# Variants of a nanobody against a DUF4440 protein

The target was a DUF4440 domain-containing protein from Planococcaceae.

Target sequence: MESLHEQFLALENSHLAPAARESNFRMAEILDDEFWEFGSSGGICRRSDFDSGYALQEDDFRISRFEAKELGPEAVLTMYTLENRTTGAWSHRSSVWKKRSDGWKLFFHQGTKTDGFKKWE

Starting nanobody, numbered sequentially rather than by an antibody scheme: EVQLVESGGGLVKPGGSLRLSCAASGFTDGISTMAWFRQAPGKEREFVSAITRRGRTYYADSVKGRFTISRDNAKNSLYLQMNSLRAEDTAVYYCARFDGSWFPLRDTGDYYWGQGTLVTVSS

Backbone model:
């Protein structure tokens, strides 16, 4: 029996570190039909932006300070810090997940860059 | 202050070759996925090629077999070797660095952008 924390940490890792998952991983199985994102570089991506092609980032991401909170029976907010261990970049992230008939889907994602979050040194 | 600066554009005859360079600075950490996009007059900016940190490459169908993307990690530089150039390759070419876990092969991705360098293919 998974806690809310365990369940949604696994879901966040599934789209951040897909190389550690099944060989048949698909973006369409994670993203909600209405998904969109404010990227940490200021870009806006929508679900449809991936329809003409996409590729997997090979960077090694590490989640820390993970929290998950129920917003309702079919909505969960996640909040966390993300280290890109390949580039040394740091960001704070949030996501809204929504429950659909075929599982939980990533409905919204936002990243905010941060320069100096290195408390584990 | 992150910067991407393209160079190497110019005028070249059809069938000719040109090599574009992009110098990256202000990134405090290593090299991430980088890409080339281009925008022809009156058209939307389109994907040309990308290369990941480990060297995996992606190409638009229109340039496969003619263009080669490469990188020099020691110099924080990205290159595009363009061979067998055609008039339809005329465009401003942009260097881009992707910052995210999945990169769409469209200019709506979470990219840092350079200022562009003009390539003109004309008789």

All structures and outcomes described here were predicted by computation, and none was measured in an experiment.

## 1. F98→G

The first round removed an aromatic side chain from the binder's CDR3. The starting design could not be placed reliably on the target, so what F98 touched was unknown.

F98→G was flagged as a probably looser binder in the prediction, and the start remained the current lead. The variant had no reliable placement either, leaving no contacts to explain the loss. Glycine may have made the loop too flexible.

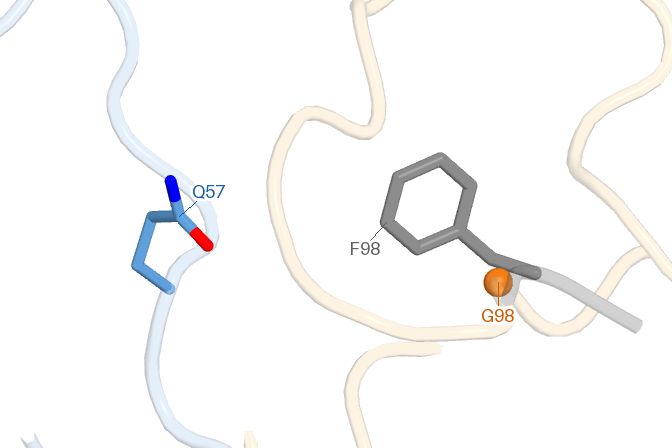
F98→G near target Q57, with the old side chain in gray, the new one in orange and the target in blue. Throughout, dashed lines are the polar contacts of just the one model drawn; a bond that most other predictions lack is treated as absent in the text.

## 2. R53→T

In CDR2, a long, positively charged arginine with no known partners gave way to a small, polar threonine.

The R53→T change seemed to help predicted binding, and this variant became the current lead. T53 lay against target D59 and hydrogen-bonded to it. A short hydroxyl-bearing side chain can meet a carboxylate while giving up little freedom of movement, which may have helped settle the loop.

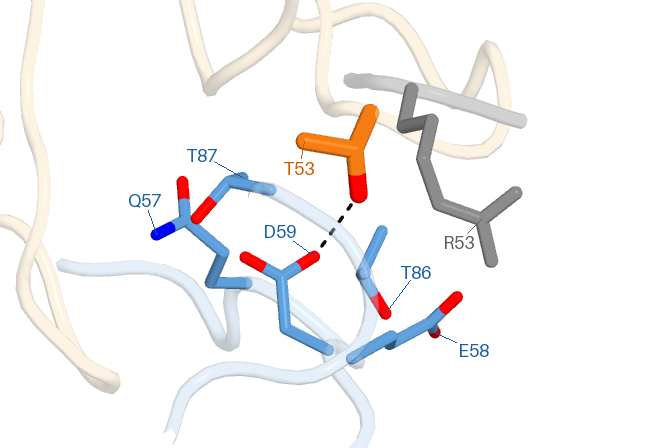
R53→T with target Q57, E58, D59, T86 and T87.

## 3. P104→T

Binder P104, in CDR3, rested against target D49 and F50 before it was replaced with threonine.

Against the target, the P104→T form was predicted to perform worse than the current lead and was set aside. No dependable binding arrangement emerged. Proline restrains the backbone and offers a nonpolar ring to an aromatic neighbour, and threonine probably did neither job as well.

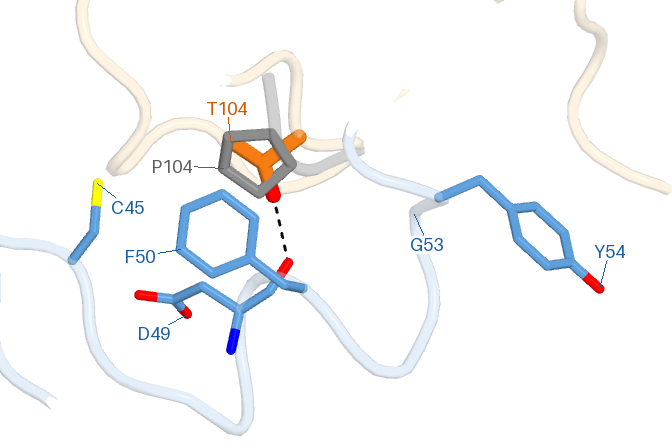
P104→T with target C45, D49, F50, G53 and Y54.

## 4. T53→R/Y58→V/D99→E/F103→V

Four replacements came together. In CDR2, T53 had hydrogen-bonded to target D59, and Y58 had touched target A55. In CDR3, D99 had formed a salt bridge with target K113, while F103 had contacted target A55 and L56 and shared a backbone hydrogen bond with A55.

The computed outcome for engagement of the target was an improvement, and all four were carried forward. The restored R53 met target E58 through packing and a backbone hydrogen bond. V58 had no lasting partner, and E99 only grazed target E37, S40 and S41. V103 kept the backbone bond and lay against target A55 and Q57.

Elsewhere, binder S32 and F98 gained hydrogen bonds to target Q57, and F98 reached target C45. Binder D29 and S101 lost touch with target A89 and F61, respectively. Valine favors an extended backbone and may have suited pairing with the target's strand, but no single replacement could be credited.

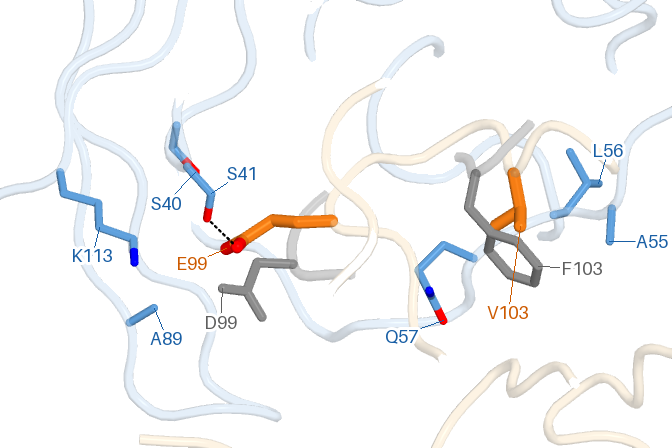
F103→V and D99→E with target S40, S41, A55, L56, Q57, A89 and K113.

## 5. S32→R/R53→Y

S32 in CDR1 had hydrogen-bonded to target Q57 and D59, and R53 in CDR2 had contacted the intervening E58.

With S32→R/R53→Y engineered into the binder, the target was expected to find it a far looser partner, so the current lead stood. The variant could not be positioned with confidence. Arginine may have crowded a space suited to serine, and tyrosine removed a positive charge near acidic target residues, but the two effects could not be separated.

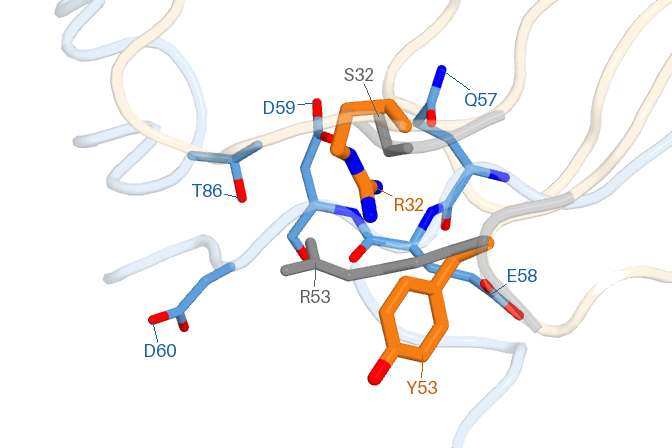
S32→R/R53→Y laid onto the earlier design's pose, with target Q57, E58, D59, D60 and T86.

## 6. P104→Y

The CDR3 proline, still lying against target D49 and F50, was this time exchanged for tyrosine.

The prediction flagged P104→Y as probably much looser than the current lead, and it was dropped. No trustworthy complex was obtained. Since both a small polar residue and a large aromatic one had fared worse here, proline's compact shape and backbone restraint seemed the likely requirement.

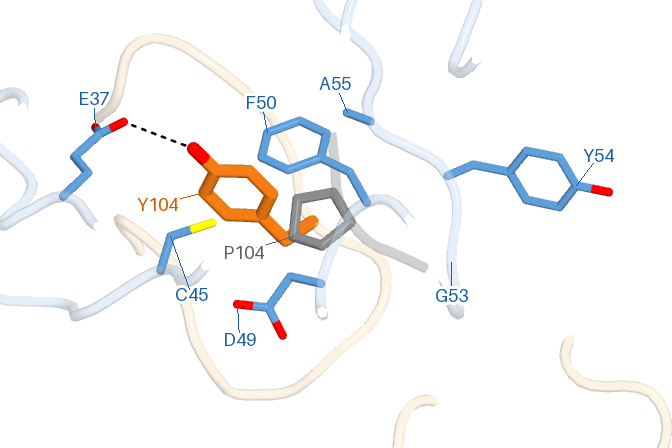
P104→Y among target residues including D49, F50, G53 and Y54.

## 7. S101→N/P104→Y

The same replacement of P104, beside target D49 and F50, was paired with another in CDR3. S101 had hydrogen-bonded to the backbone of target H15 and L16, touched L16 and P18, and paired its own backbone with that of target Q57.

The S101→N/P104→Y change seemed to hurt modelled binding severely and was not kept. Its position on the target was unresolved. Because P104→Y alone had already caused a large loss, this round said little about asparagine at 101, except that it offered no rescue.

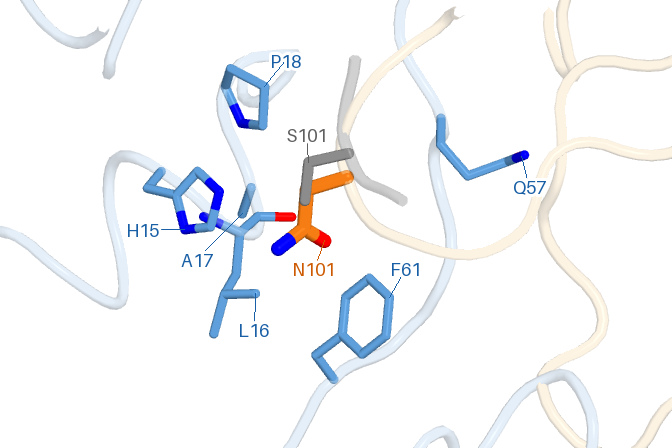
S101→N laid onto the earlier design's pose, with target H15, L16, A17, P18, Q57 and F61.

## 8. G30→S/E99→K/W102→Y/D110→S

G30 in CDR1 had only brushed target T86, and E99 in CDR3 had been similarly peripheral. The other two CDR3 residues were closely engaged. W102 sat in a hydrophobic pocket of target P18, M27, I30, L31, F50, Y54 and L56, while D110 hydrogen-bonded to the target backbone from S40 through G43.

Against the target, this form was computed to perform far worse than the current lead and was discarded. It gave no credible placement. Losing the carboxylate at 110 or bringing a hydroxyl into the pocket could each have been costly, although neither was tested alone.

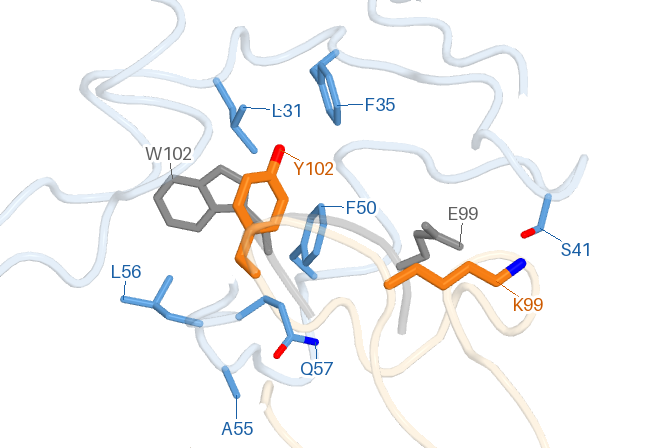
W102→Y and E99→K laid onto the earlier design's pose, with target residues including L31, S41, F50 and L56.

## 9. W102→R

Here only W102 was replaced, putting arginine at the CDR3 position surrounded by target M27, L31, F50, L56 and their neighbours.

The predicted outcome of W102→R for engagement of the target was a large loss, and tryptophan stayed. New contacts could not be assigned. The likely cause was the cost of taking a charged group out of water and burying it among nonpolar side chains.

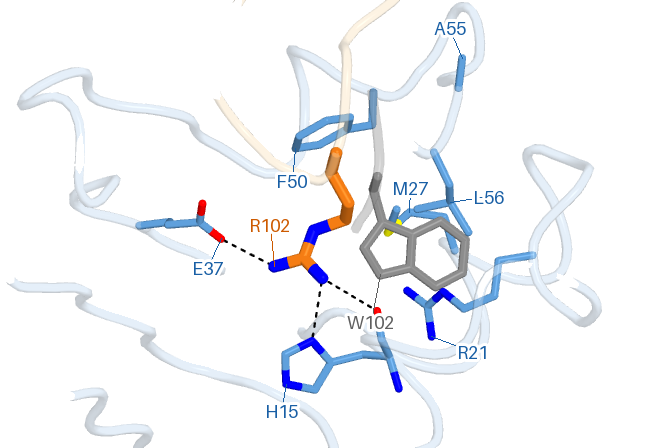
W102→R with target residues including H15, R21, M27, F50 and L56.

## 10. D29→F/V58→Y

D29 in CDR1 had made only glancing contact with target R85 and T86. V58 in CDR2, which had no steady partner, was returned to tyrosine.

With D29→F/V58→Y built in, the target was expected to find the binder a tighter partner, and the variant became the current lead. Y58 again rested on target A55, whereas F29 made no persistent contact. Binder I31 now touched target T86, and binder R53 formed a salt bridge with target E58.

There were apparent costs too. Binder E99 approached the like-charged target D59, and binder S32, R54 and F98 lost contacts with target Q57, E58 and C45, respectively. Tyrosine's longer reach and a resettling of the loops may have outweighed these, but the gain belonged to the pair.

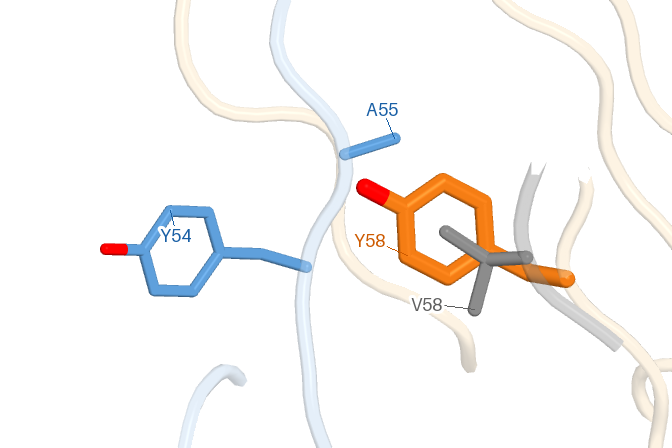
V58→Y with target Y54 and A55.

## 11. L105→S

L105 in CDR3 had lain against target G53 and Y54, with a hydrogen bond between its backbone and that of G53.

L105→S was flagged as probably far looser in predicted binding, and leucine was retained. The variant had no well-defined position on the target. Serine could in principle make the same backbone bond, which suggested that leucine's nonpolar bulk helped hold this stretch in place.

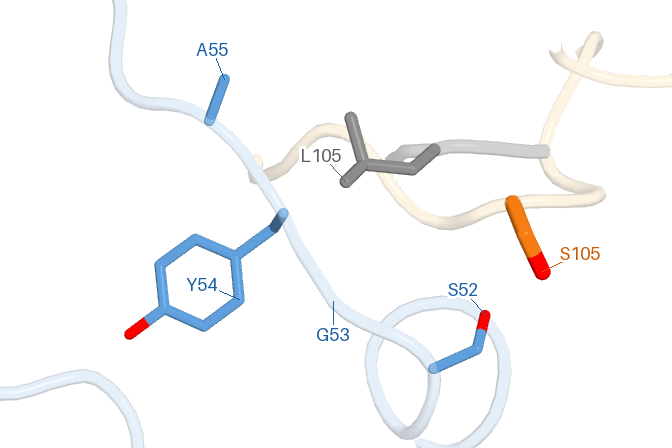
L105→S laid onto the earlier design's pose, with target S52, G53, Y54 and A55.

## 12. S101→L/D110→N

Both of these CDR3 side chains had hydrogen-bonded to the target's backbone, S101 at L16 and D110 at S40, S41 and G43.

The S101→L/D110→N change seemed to hurt in the prediction, and the current lead was unchanged. The binder shifted on the target. L101 touched target L16, F61 and H109 and kept a backbone bond to Q57, but N110 merely skimmed target G39, G43 and C45. Binder I31 and T52 gained contacts with target T87 and E58, respectively, while binder F27 left T87 and binder T33 lost its bonds to target L56 and Q57.

Leucine has no hydroxyl, and neutral asparagine is a weaker acceptor for backbone NH groups than aspartate. The added packing probably failed to repay the lost hydrogen bonds.

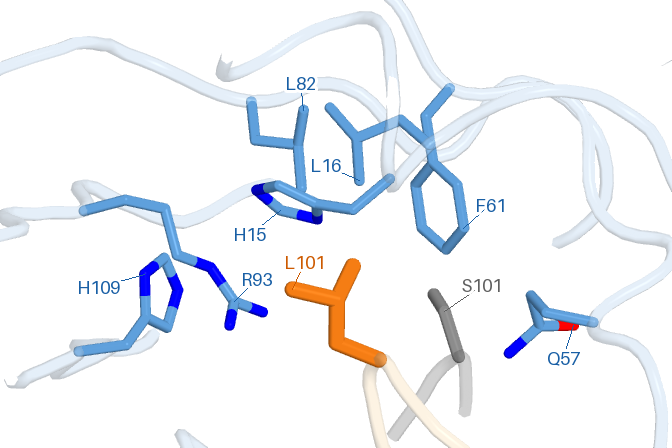
S101→L, with the old binder laid onto the new pose, near target residues including L16, Q57, F61 and H109.

## 13. W102→F

In CDR3, W102 now contacted target H15, P18, M27, I30, L31, F50, Y54 and L56. Its replacement was a smaller aromatic ring with no polar atom.

Against the target, the W102→F form was predicted to perform better than the current lead and took its place. F102 kept most of the pocket contacts, giving up target H15 and I30 and reaching F25. Neighbouring binder S101 also regained packing against target L16. Phenylalanine may have fitted the pocket more comfortably, without the charge of arginine or the hydroxyl of tyrosine.

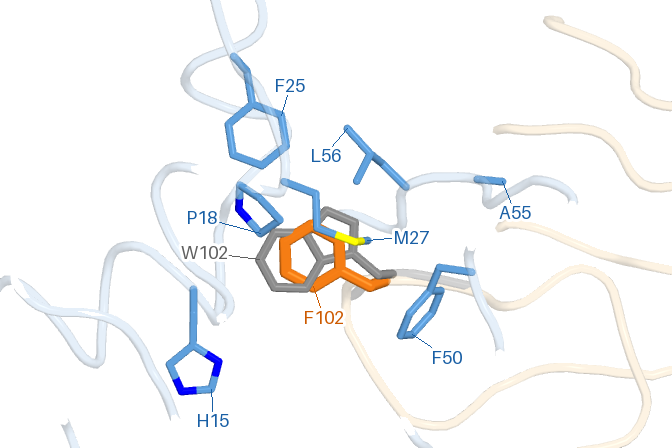
W102→F with target H15, P18, F25, M27, F50, A55 and L56.

## 14. P104→N/R106→K

These CDR3 residues had faced a target helix, with P104 against F50 and R106 forming a salt bridge to D49.

The modelled outcome of P104→N/R106→K for engagement of the target was a large loss, and neither was kept. The complex was too uncertain to interpret. Earlier rounds made the loss of proline the likelier cause, though lysine, despite keeping the charge, might not have reproduced arginine's hydrogen-bonding geometry.

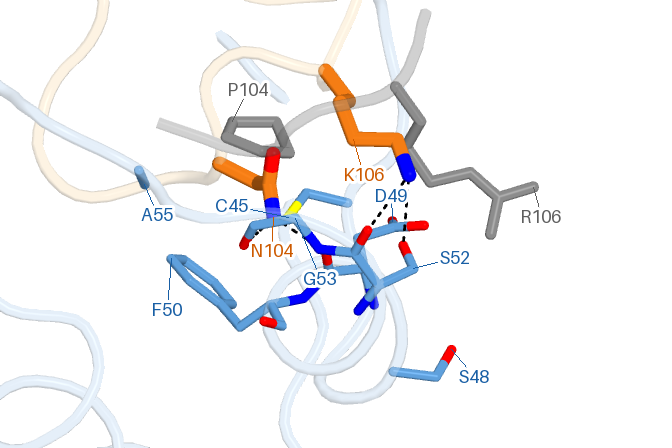
P104→N/R106→K with target residues including S48, D49, F50 and G53.

## 15. G109→L

G109, late in CDR3, had formed a backbone-to-backbone hydrogen bond with I44 in a target strand. Leucine added a branched side chain there.

Given G109→L, the target was expected to find the binder a much looser partner, so glycine remained. No convincing placement was found. The close approach of the two backbones may have left no room for leucine, or required angles that glycine adopts more easily.

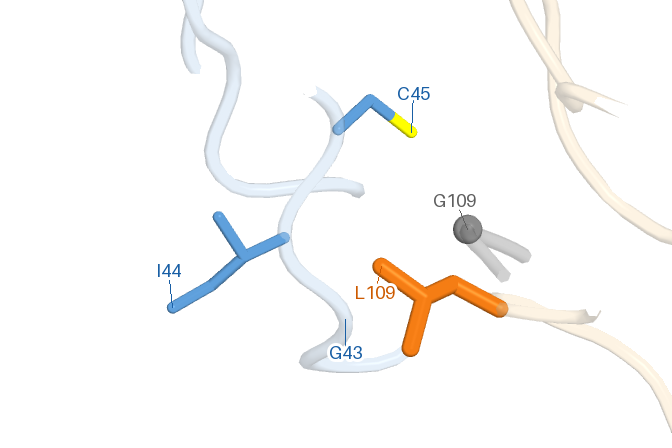
G109→L with target G43, I44 and C45.

## 16. G26→D/I31→L/R53→Y/V103→W

In CDR1, G26 had grazed target T86 and T87, and I31 had rested on T86. R53 in CDR2 had held a salt bridge with target E58. V103 in CDR3 had touched target A55 and Q57 while pairing with the A55 backbone.

The prediction flagged this combination as probably far looser than the current lead, and it was rejected. Its contacts could not be determined. Tryptophan may have crowded the strand pairing, and tyrosine could not keep the salt bridge, but the blame could not be divided.

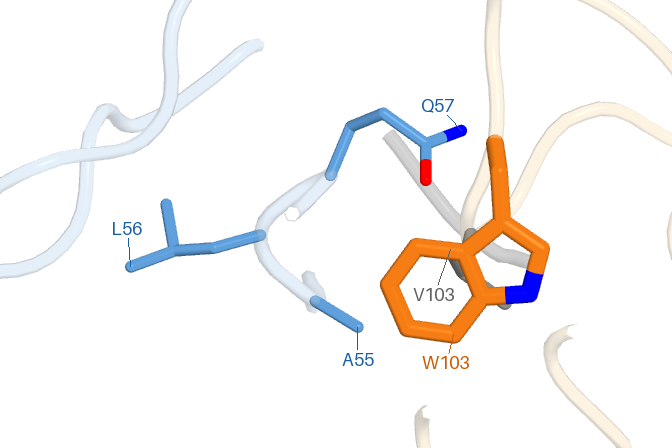
V103→W with target A55, L56 and Q57.

## The final design and what the target wants

The best design overall came from round 13 and ranked far above the start in predicted binding, with a confidently modelled interface. Positions 53 and 58 had returned to their starting residues, leaving D29→F/D99→E/W102→F/F103→V as the net change.

Final sequence: EVQLVESGGGLVKPGGSLRLSCAASGFTFGISTMAWFRQAPGKEREFVSAITRRGRTYYADSVKGRFTISRDNAKNSLYLQMNSLRAEDTAVYYCARFEGSFVPLRDTGDYYWGQGTLVTVSS

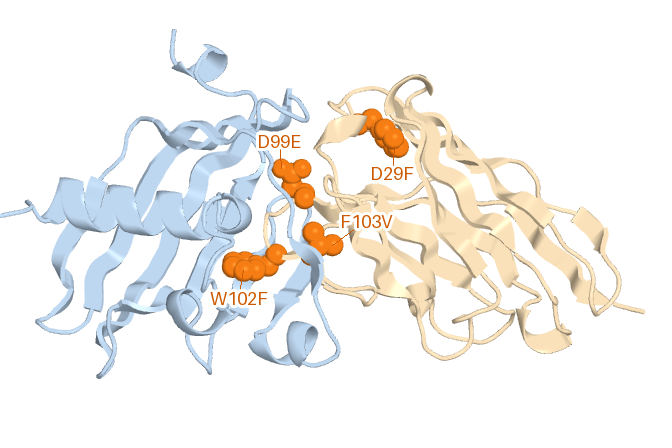
The whole final complex, with the target in pale blue, the binder in pale orange and the side chains that differ from the start as orange spheres.

The predictions favored an interface carried mainly by CDR3. At its centre, they favored a nonpolar aromatic residue at binder 102, with phenylalanine the best of those tried, in the pocket lined by target P18, F25, M27, L31, F50, Y54 and L56. Around it they favored a rigid proline at 104, a hydrophobic leucine at 105 and glycine at 109. Binder S101, V103, L105 and G109 paired their backbones with target Q57, A55, G53 and I44, respectively, so loop shape probably mattered alongside side-chain chemistry.

With less certainty, because these positions changed only in combinations, the predictions favored serine at 101, a compact valine at 103 and aspartate at 110 facing the target backbone around S40 to G43. The final model also matched acidic target residues with arginines: binder R53 and R54 met E58, R97 met D59, and R106 met D49. Arginine at 53 seemed to depend on context, since threonine had ranked higher in the starting design.

The predictions disfavored a positive charge in the hydrophobic pocket, every tested replacement of P104, shrinking F98 to glycine or L105 to serine, and adding bulk at G109. Combinations that put tyrosine at 53 or removed the carboxylate at 110 also ranked lower each time.